Fitting an antibody to a heavy-metal-associated domain

A histidine sits between two cysteines, near the start of a helix, in a heavy-metal-associated domain-containing protein from Streptosporangiaceae. This protein is the target, and the binder is an antibody Fv. The structures and the effect of every replacement are computed rather than measured.

Target: MITSTYVVQGMNCQHCVNSITETVGELSGVTGVLVDLPTGTMNVTSPSPVDADTIRQAVEEAGFQVA

Starting antibody: VH: EVQLVQSGAEVKKPGSSVKVSCKASGYTFTDHAMHWVRQAPGQGLEWIGEIDPENLLTNYNQKFKDRATLTVDKSTSTAYMELSSLRSEDTAVYYCAREFQEEWSWGAMDIWGQGTLVTVSS VL: DIQMTQSPSSVSASVGDRVTITCKASQGVRKHLAWYQQKPGKSPKLLIYAAGILASGVPSRFSDSGSGTDFTLTISSLQPEDFATYFCQQSFFMGYTFGGGTKVEIK

In silico complex, binder last:
């Protein structure tokens, strides 16, 4: 299992976390998503690397931006 | 029994402020976000904002962010909404509403207060 | 900002009729859609959340369908207590946008 860390801008509530966790968590190969609101960080867990542009697009579909 | 009981009707002049209270009972106050929604006469529902009573984070509808202030008092399980610089178009019933806490329910509002009529007139 | 468009704005119906109300989101909200019932002088009451799950105590004649942008609320056999205004609400995006409402009234 590998973990990739992303900084997500615009997350300021649990609702934001819920929406991002849904869009990123449904991506092929993603087995876990953990968001830390205070730091604005998202940790994505997968058995193999997931394309960073695919992650970015899922975050943007939820209405946020990857830094 | 889960209840949200709001303060009574208010009549206000333009330019003044109003503070509506919402007392929660029958559940753990800090487990649920509190929303505020208004309904002008003959109109639909308009979200004002939300507050998380545990961490005190707030989010506001952009329309209200400069005039609305949401607060809580954990010791009395009471939420407050203050709206400043009142105008006649702010005449509405103001509701507090508890966010439902089920998987996939986030943002839905399962328990509503009885509403508080705020009338703004000269 | 997400816009929620309900139609029709009103419907006249008789007891026993099947009533359908539609709600269209300007962007996909997945299954994060709720329906509320509001009677005159009363606060809204949650009927359905997560685009299909009945809230506790809501009769099975209420159902919805859809995901993404297009949703319907169905009342399979209208009862006297169902004459009310119905609102959809999205909760996927911040703003928690409500539809404009659909008034169901006696024919």
């Amino acid at each position: 299992m590998i973990t990739s860390t992303y900084v997500v801008q615009g997350m300021n509530c649990q609702h934001c976390v819920n929406s991002i966790t849904e869009t990123v968590g449904e991506l092929s190969g993603v087995t876990g998503v953990l968001v830390d609101l205070p730091t604005g960080t998202m940790n994505v867990t997968s058995p193999s690397p997931v394309d960073a542009d695919t992650i970015r697009q899922a975050v943007e579909e939820a209405g946020f931006q990857v830094a | 029994e889960v209840q949200l009981v709001q303060s009574g009707a208010e009549v206000k002049k333009p330019g003044s402020s109003v503070k509506v209270s919402c007392k929660a009972s029958g559940y753990t106050f800090t487990d649920h976000a509190m929303h505020w929604v208004r309904q002008a006469p003959g109109q639909g529902l308009e979200w004002i904002g939300e507050i998380d009573p545990e961490n005190l984070l707030t989010n506001y509808n952009q329309k209200f962010k400069d005039r609305a202030t949401l607060t809580v008092d954990k010791s009395t399980s009471t939420a407050y909404m203050e709206l400043s610089s009142l105008r006649s178009e702010d005449t509405a019933v103001y509701y507090c509403a508890r966010e439902f806490q089920e998987e996939w329910s986030w943002g839905a509002m399962d328990i509503w207060g009885q509403g508080t009529l705020v009338t703004v007139s000269s | 900002d997400i816009q929620m468009t309900q139609s029709p704005s009103s419907v006249s119906a008789s007891v026993g009729d099947r009533v359908t109300i539609t709600c269209k989101a300007s962007q996909g909200v997945r299954k994060h859609l709720a329906w509320y019932q509001q009677k005159p002088g009363k606060s809204p009451k949650l009927l359905i959340y997560a685009a299909g799950i009945l809230a506790s105590g809501v009769p099975s004649r209420f159902s919805d369908s859809g995901s993404g942008t297009d949703f319907t609320l169905t009342i399979s056999s209208l009862q006297p207590e169902d004459f009310a205004t119905y609102f959809c609400q999205q909760s996927f995006f911040m703003g928690y946008t409500f539809g404009g409402g659909t008034k169901v009234e006696i024919k």

Numbering runs sequentially along each chain. Antibody residues are marked heavy or light.

At the start, light S91, F92, M94 and Y96, with heavy W106, surround that histidine, target H15. Light R30 forms salt bridges with target E22, E26 and E61. Each mutant is built from and compared with the reference, the best design so far.

Q: What does W to N at heavy position 104, in CDR-H3, do?

A: The mutant ranks about the same, so the reference stays. The tryptophan only grazes target E22, and the asparagine only grazes target N18. Neighbouring contacts shift, but the large ring seems to contribute little in this design.

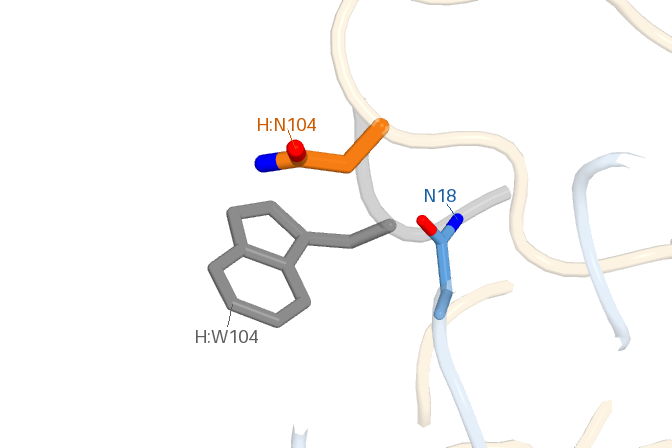
W to N at heavy position 104, with the old side chain in gray overlaid on the new pose, the new one in orange and target N18 in blue. Only one of the repeated predictions is pictured each time, with dashes for its possible hydrogen bonds; only those that persist from model to model count as bonds in the text.

Q: How does H to N at light position 32, in CDR-L1, fare?

A: Predicted affinity is far lower. The histidine lies against target E22 and hydrogen-bonds to it. Asparagine may be too short to do both, though the mutant cannot be placed reliably on the target.

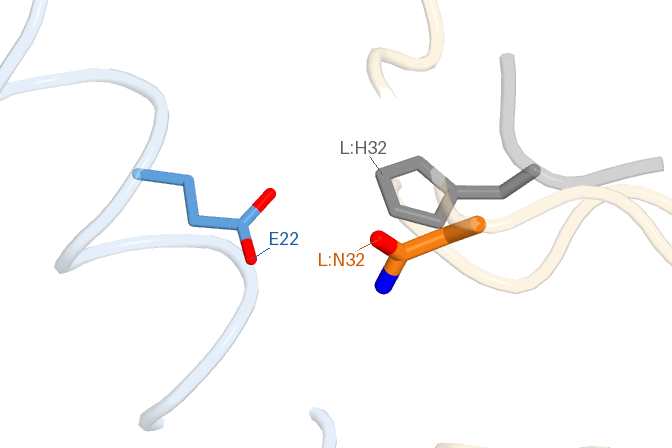
H to N at light position 32, with target E22.

Q: What follows from S to R at light position 91, in CDR-L3?

A: This mutant ranks far lower. The serine hydrogen-bonds to target H15 through the backbone. No dependable complex emerges with arginine, whose long, charged side chain probably crowds this spot.

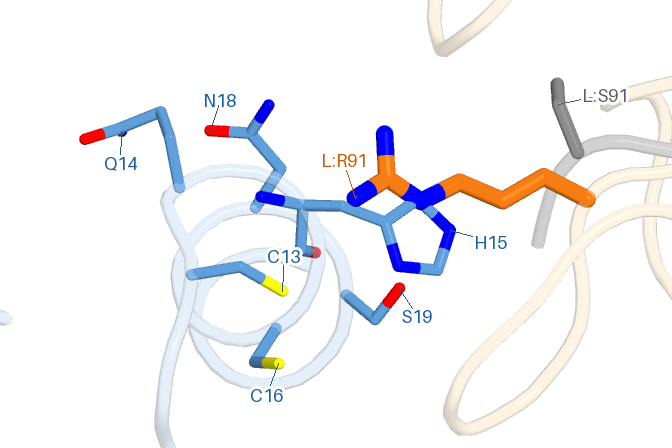
S to R at light position 91, overlaid on the earlier pose beside target C13, H15, C16 and their neighbours.

Q: And S to N at light position 91?

A: Predicted affinity is essentially unchanged, and serine stays. The backbone hydrogen bond to target H15 survives, and light Y96 adds another to that histidine. A modest, neutral side chain appears to fit.

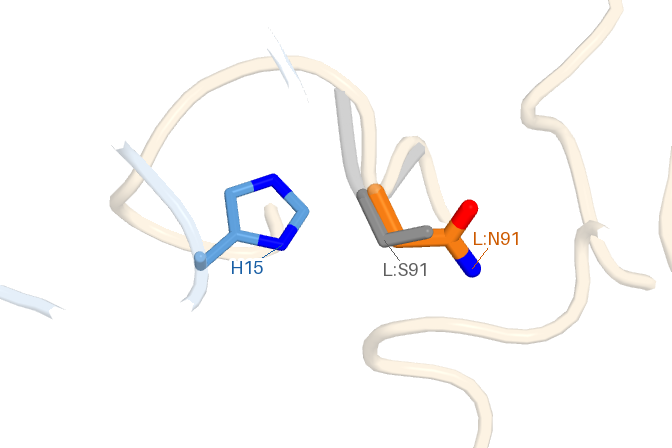
S to N at light position 91, with target H15.

Q: What happens with N to Q at heavy position 59, in CDR-H2?

A: It ranks level with the reference and is not kept. Both amides hydrogen-bond to target N12 and rest on target C13. The longer glutamine also leans on target N12, to no evident advantage.

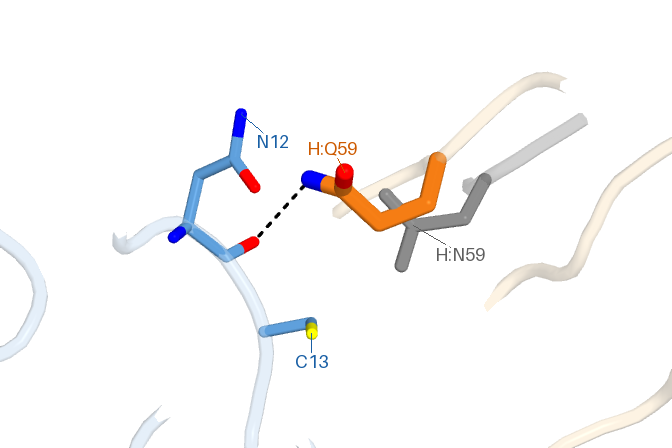
N to Q at heavy position 59, with target N12 and C13.

Q: What about N to H at heavy position 59?

A: The mutant is predicted to bind far worse. Its placement is too uncertain to read contacts from. A rigid ring may fit poorly against target N12 and C13, where either amide is accepted.

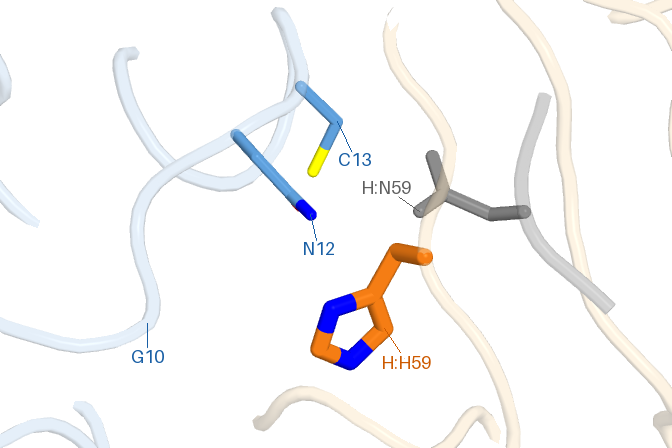
N to H at heavy position 59, with target G10, N12 and C13.

Q: How does W to S at heavy position 106, in CDR-H3, compare?

A: The ranking hardly moves, and tryptophan stays. Serine gives up the ring's contacts with target H15, N18 and S19, and light R30 loses its bridges to target E22 and E61. Heavy E50 newly reaches target C13 and H15, which may compensate.

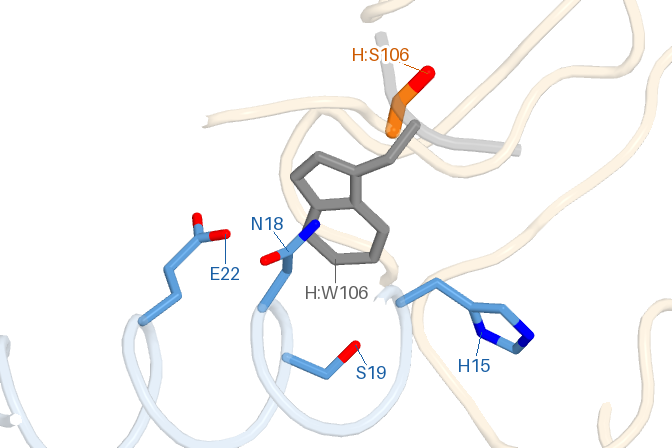
W to S at heavy position 106, with target H15, N18, S19 and E22.

Q: What does M to S at light position 94, in CDR-L3, do?

A: It ranks higher and becomes the reference. Methionine presses against target C13, H15 and C16, whereas serine just brushes H15. Lost contacts do not explain a gain, but a small polar residue may sit more easily beside the cysteines.

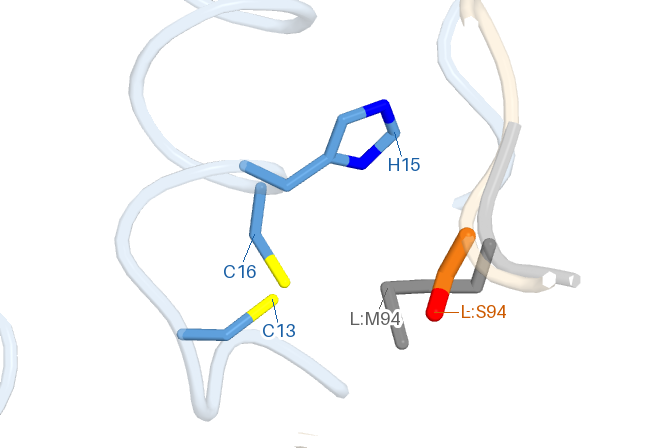
M to S at light position 94, with target C13, H15 and C16.

Q: What comes of W to F at heavy position 106?

A: Predicted affinity is far higher, making this the reference. Tryptophan lies across target H15, N18 and S19, while phenylalanine only skims the first two. Light H32 gains contact with target S19, so the smaller ring may let its neighbours settle against the helix.

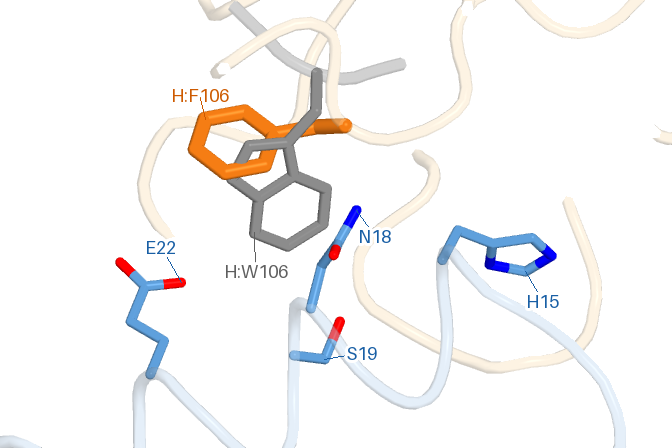
W to F at heavy position 106, with target H15, N18, S19 and E22.

Q: What if F to W at heavy position 106 accompanies Y to I at light position 96, in CDR-L3?

A: The mutant is predicted to bind better, and both replacements carry forward. Isoleucine rests on target H15 as tyrosine does, and the restored tryptophan only skims target H15 and N18. Heavy E50 now meets target C13, and heavy W104 meets target N18 and T21. Only light I96 separates this design from the lower-ranked reference that first carries light S94, suggesting that a smaller hydrophobic residue there lets the heavy loops approach.

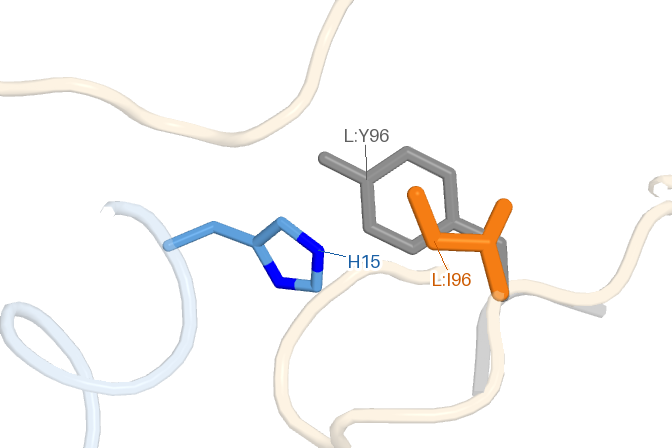
Y to I at light position 96, with target H15.

Q: How does S to Y at heavy position 105, in CDR-H3, fare?

A: It ranks far lower. Serine touches target Q14 and makes a backbone hydrogen bond to target N18, while tyrosine finds no lasting partner. Heavy W106 gains contacts, but heavy E50 leaves target C13 and heavy L57 leaves target N12 and L37. The bulky ring may shift the heavy chain.

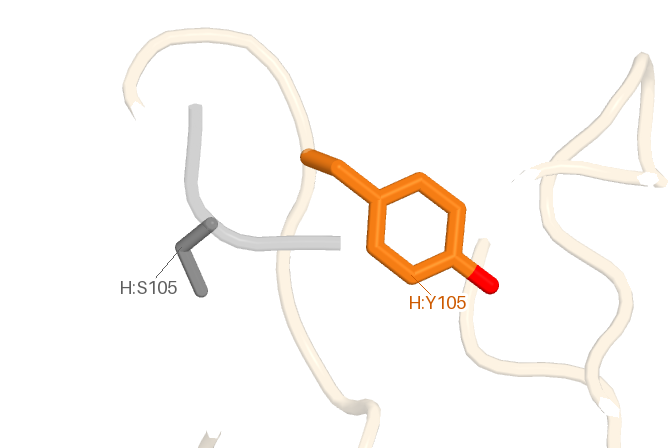
S to Y at heavy position 105, with the old binder overlaid on the new pose and no target residue near enough to draw.

Q: What is the effect of H to L at light position 32?

A: Predicted affinity is much lower. Histidine touches target S19 and hydrogen-bonds to target E22, but leucine, lacking a polar side chain, scarcely reaches E22. Heavy W104 and S105 also lose their hold on target N18.

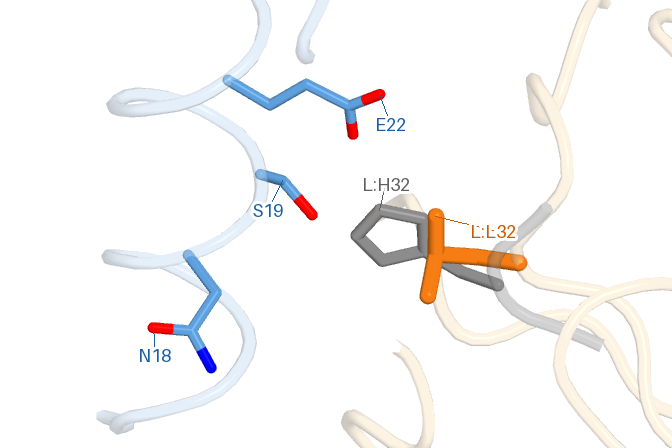
H to L at light position 32, with target N18, S19 and E22.

Q: What about E to H at heavy position 103 with S to K at heavy position 105, both in CDR-H3?

A: The pair ranks about even, and neither is kept. Heavy position 103 has no stable contact before or after. Lysine still touches target Q14 but loses the backbone bond to target N18, so that bond seems dispensable here.

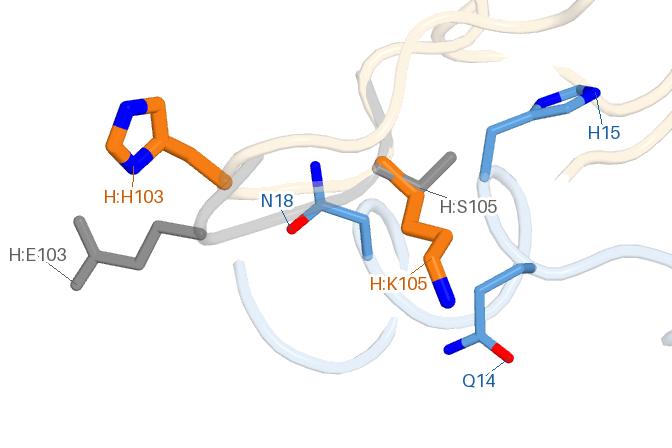
E to H at heavy position 103 and S to K at heavy position 105, with target Q14, H15 and N18.

Q: How do S to R at heavy position 105 and H to Y at light position 32 fare together?

A: This mutant is predicted to bind far worse. Arginine keeps serine's contacts, and tyrosine still hydrogen-bonds to target E22 while moving from target S19 to N18. Light R30 loses its salt bridge to target E61, and light F93 leaves target G63. Those losses may matter, but neither replacement can be blamed alone.

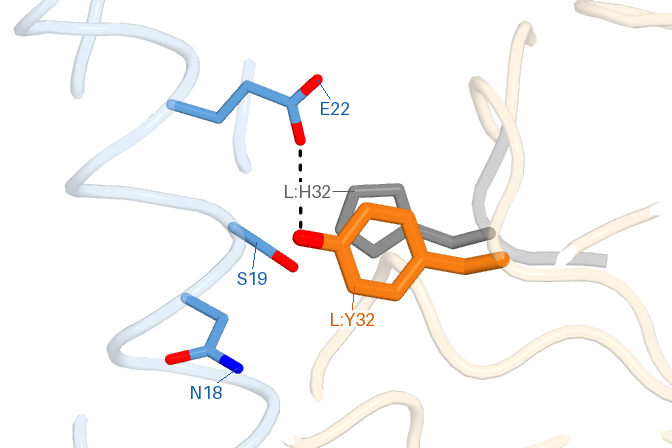
H to Y at light position 32, with target N18, S19 and E22.

Q: What does H to T at light position 32 do?

A: It ranks far lower. Threonine, probably too short, keeps neither of histidine's contacts with target S19 and E22. Heavy E50 also slips off target C13, and heavy W104 off target N18 and T21.

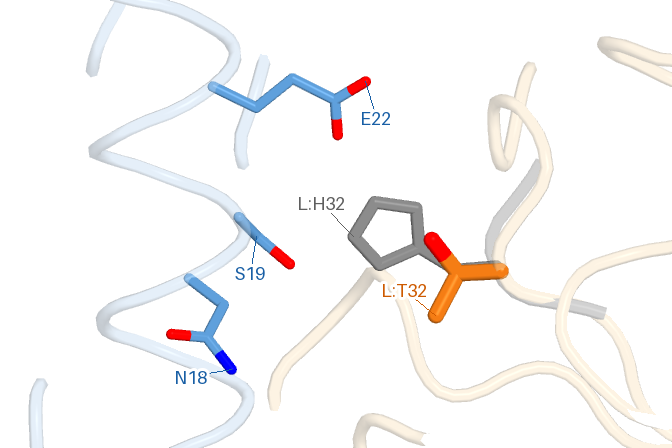
H to T at light position 32, with target N18, S19 and E22.

The best design carries M to S at light position 94 and Y to I at light position 96, with tryptophan back at heavy position 106. It ranks far higher than the start, and its interface is confidently predicted.

Final antibody: VH: EVQLVQSGAEVKKPGSSVKVSCKASGYTFTDHAMHWVRQAPGQGLEWIGEIDPENLLTNYNQKFKDRATLTVDKSTSTAYMELSSLRSEDTAVYYCAREFQEEWSWGAMDIWGQGTLVTVSS VL: DIQMTQSPSSVSASVGDRVTITCKASQGVRKHLAWYQQKPGKSPKLLIYAAGILASGVPSRFSDSGSGTDFTLTISSLQPEDFATYFCQQSFFSGITFGGGTKVEIK

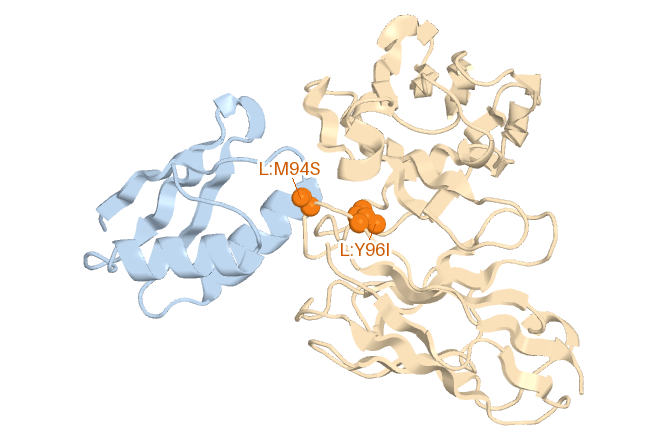
The final complex, with the target pale blue, the binder pale orange and the side chains that differ from the start as orange spheres.

Around target H15, the predictions favor modest side chains: serine at light position 94, isoleucine at light position 96, and serine or asparagine at light position 91. Along the helix they favor light H32, which spans target S19 and E22, and beside target C13 an amide at heavy position 59. Positive light R30 meets the target's glutamates, and aromatic light F92 and F93 cover target A62, though none of these three is varied. Heavy W104 and S105 line target N18, while heavy position 106 accepts several sizes, with no simple trend.

The predictions argue against replacing light H32, and against arginine at light position 91, histidine at heavy position 59 or tyrosine at heavy position 105. Near the target's histidine, they seem to reward leaving room for neighbouring loops more than adding bulk.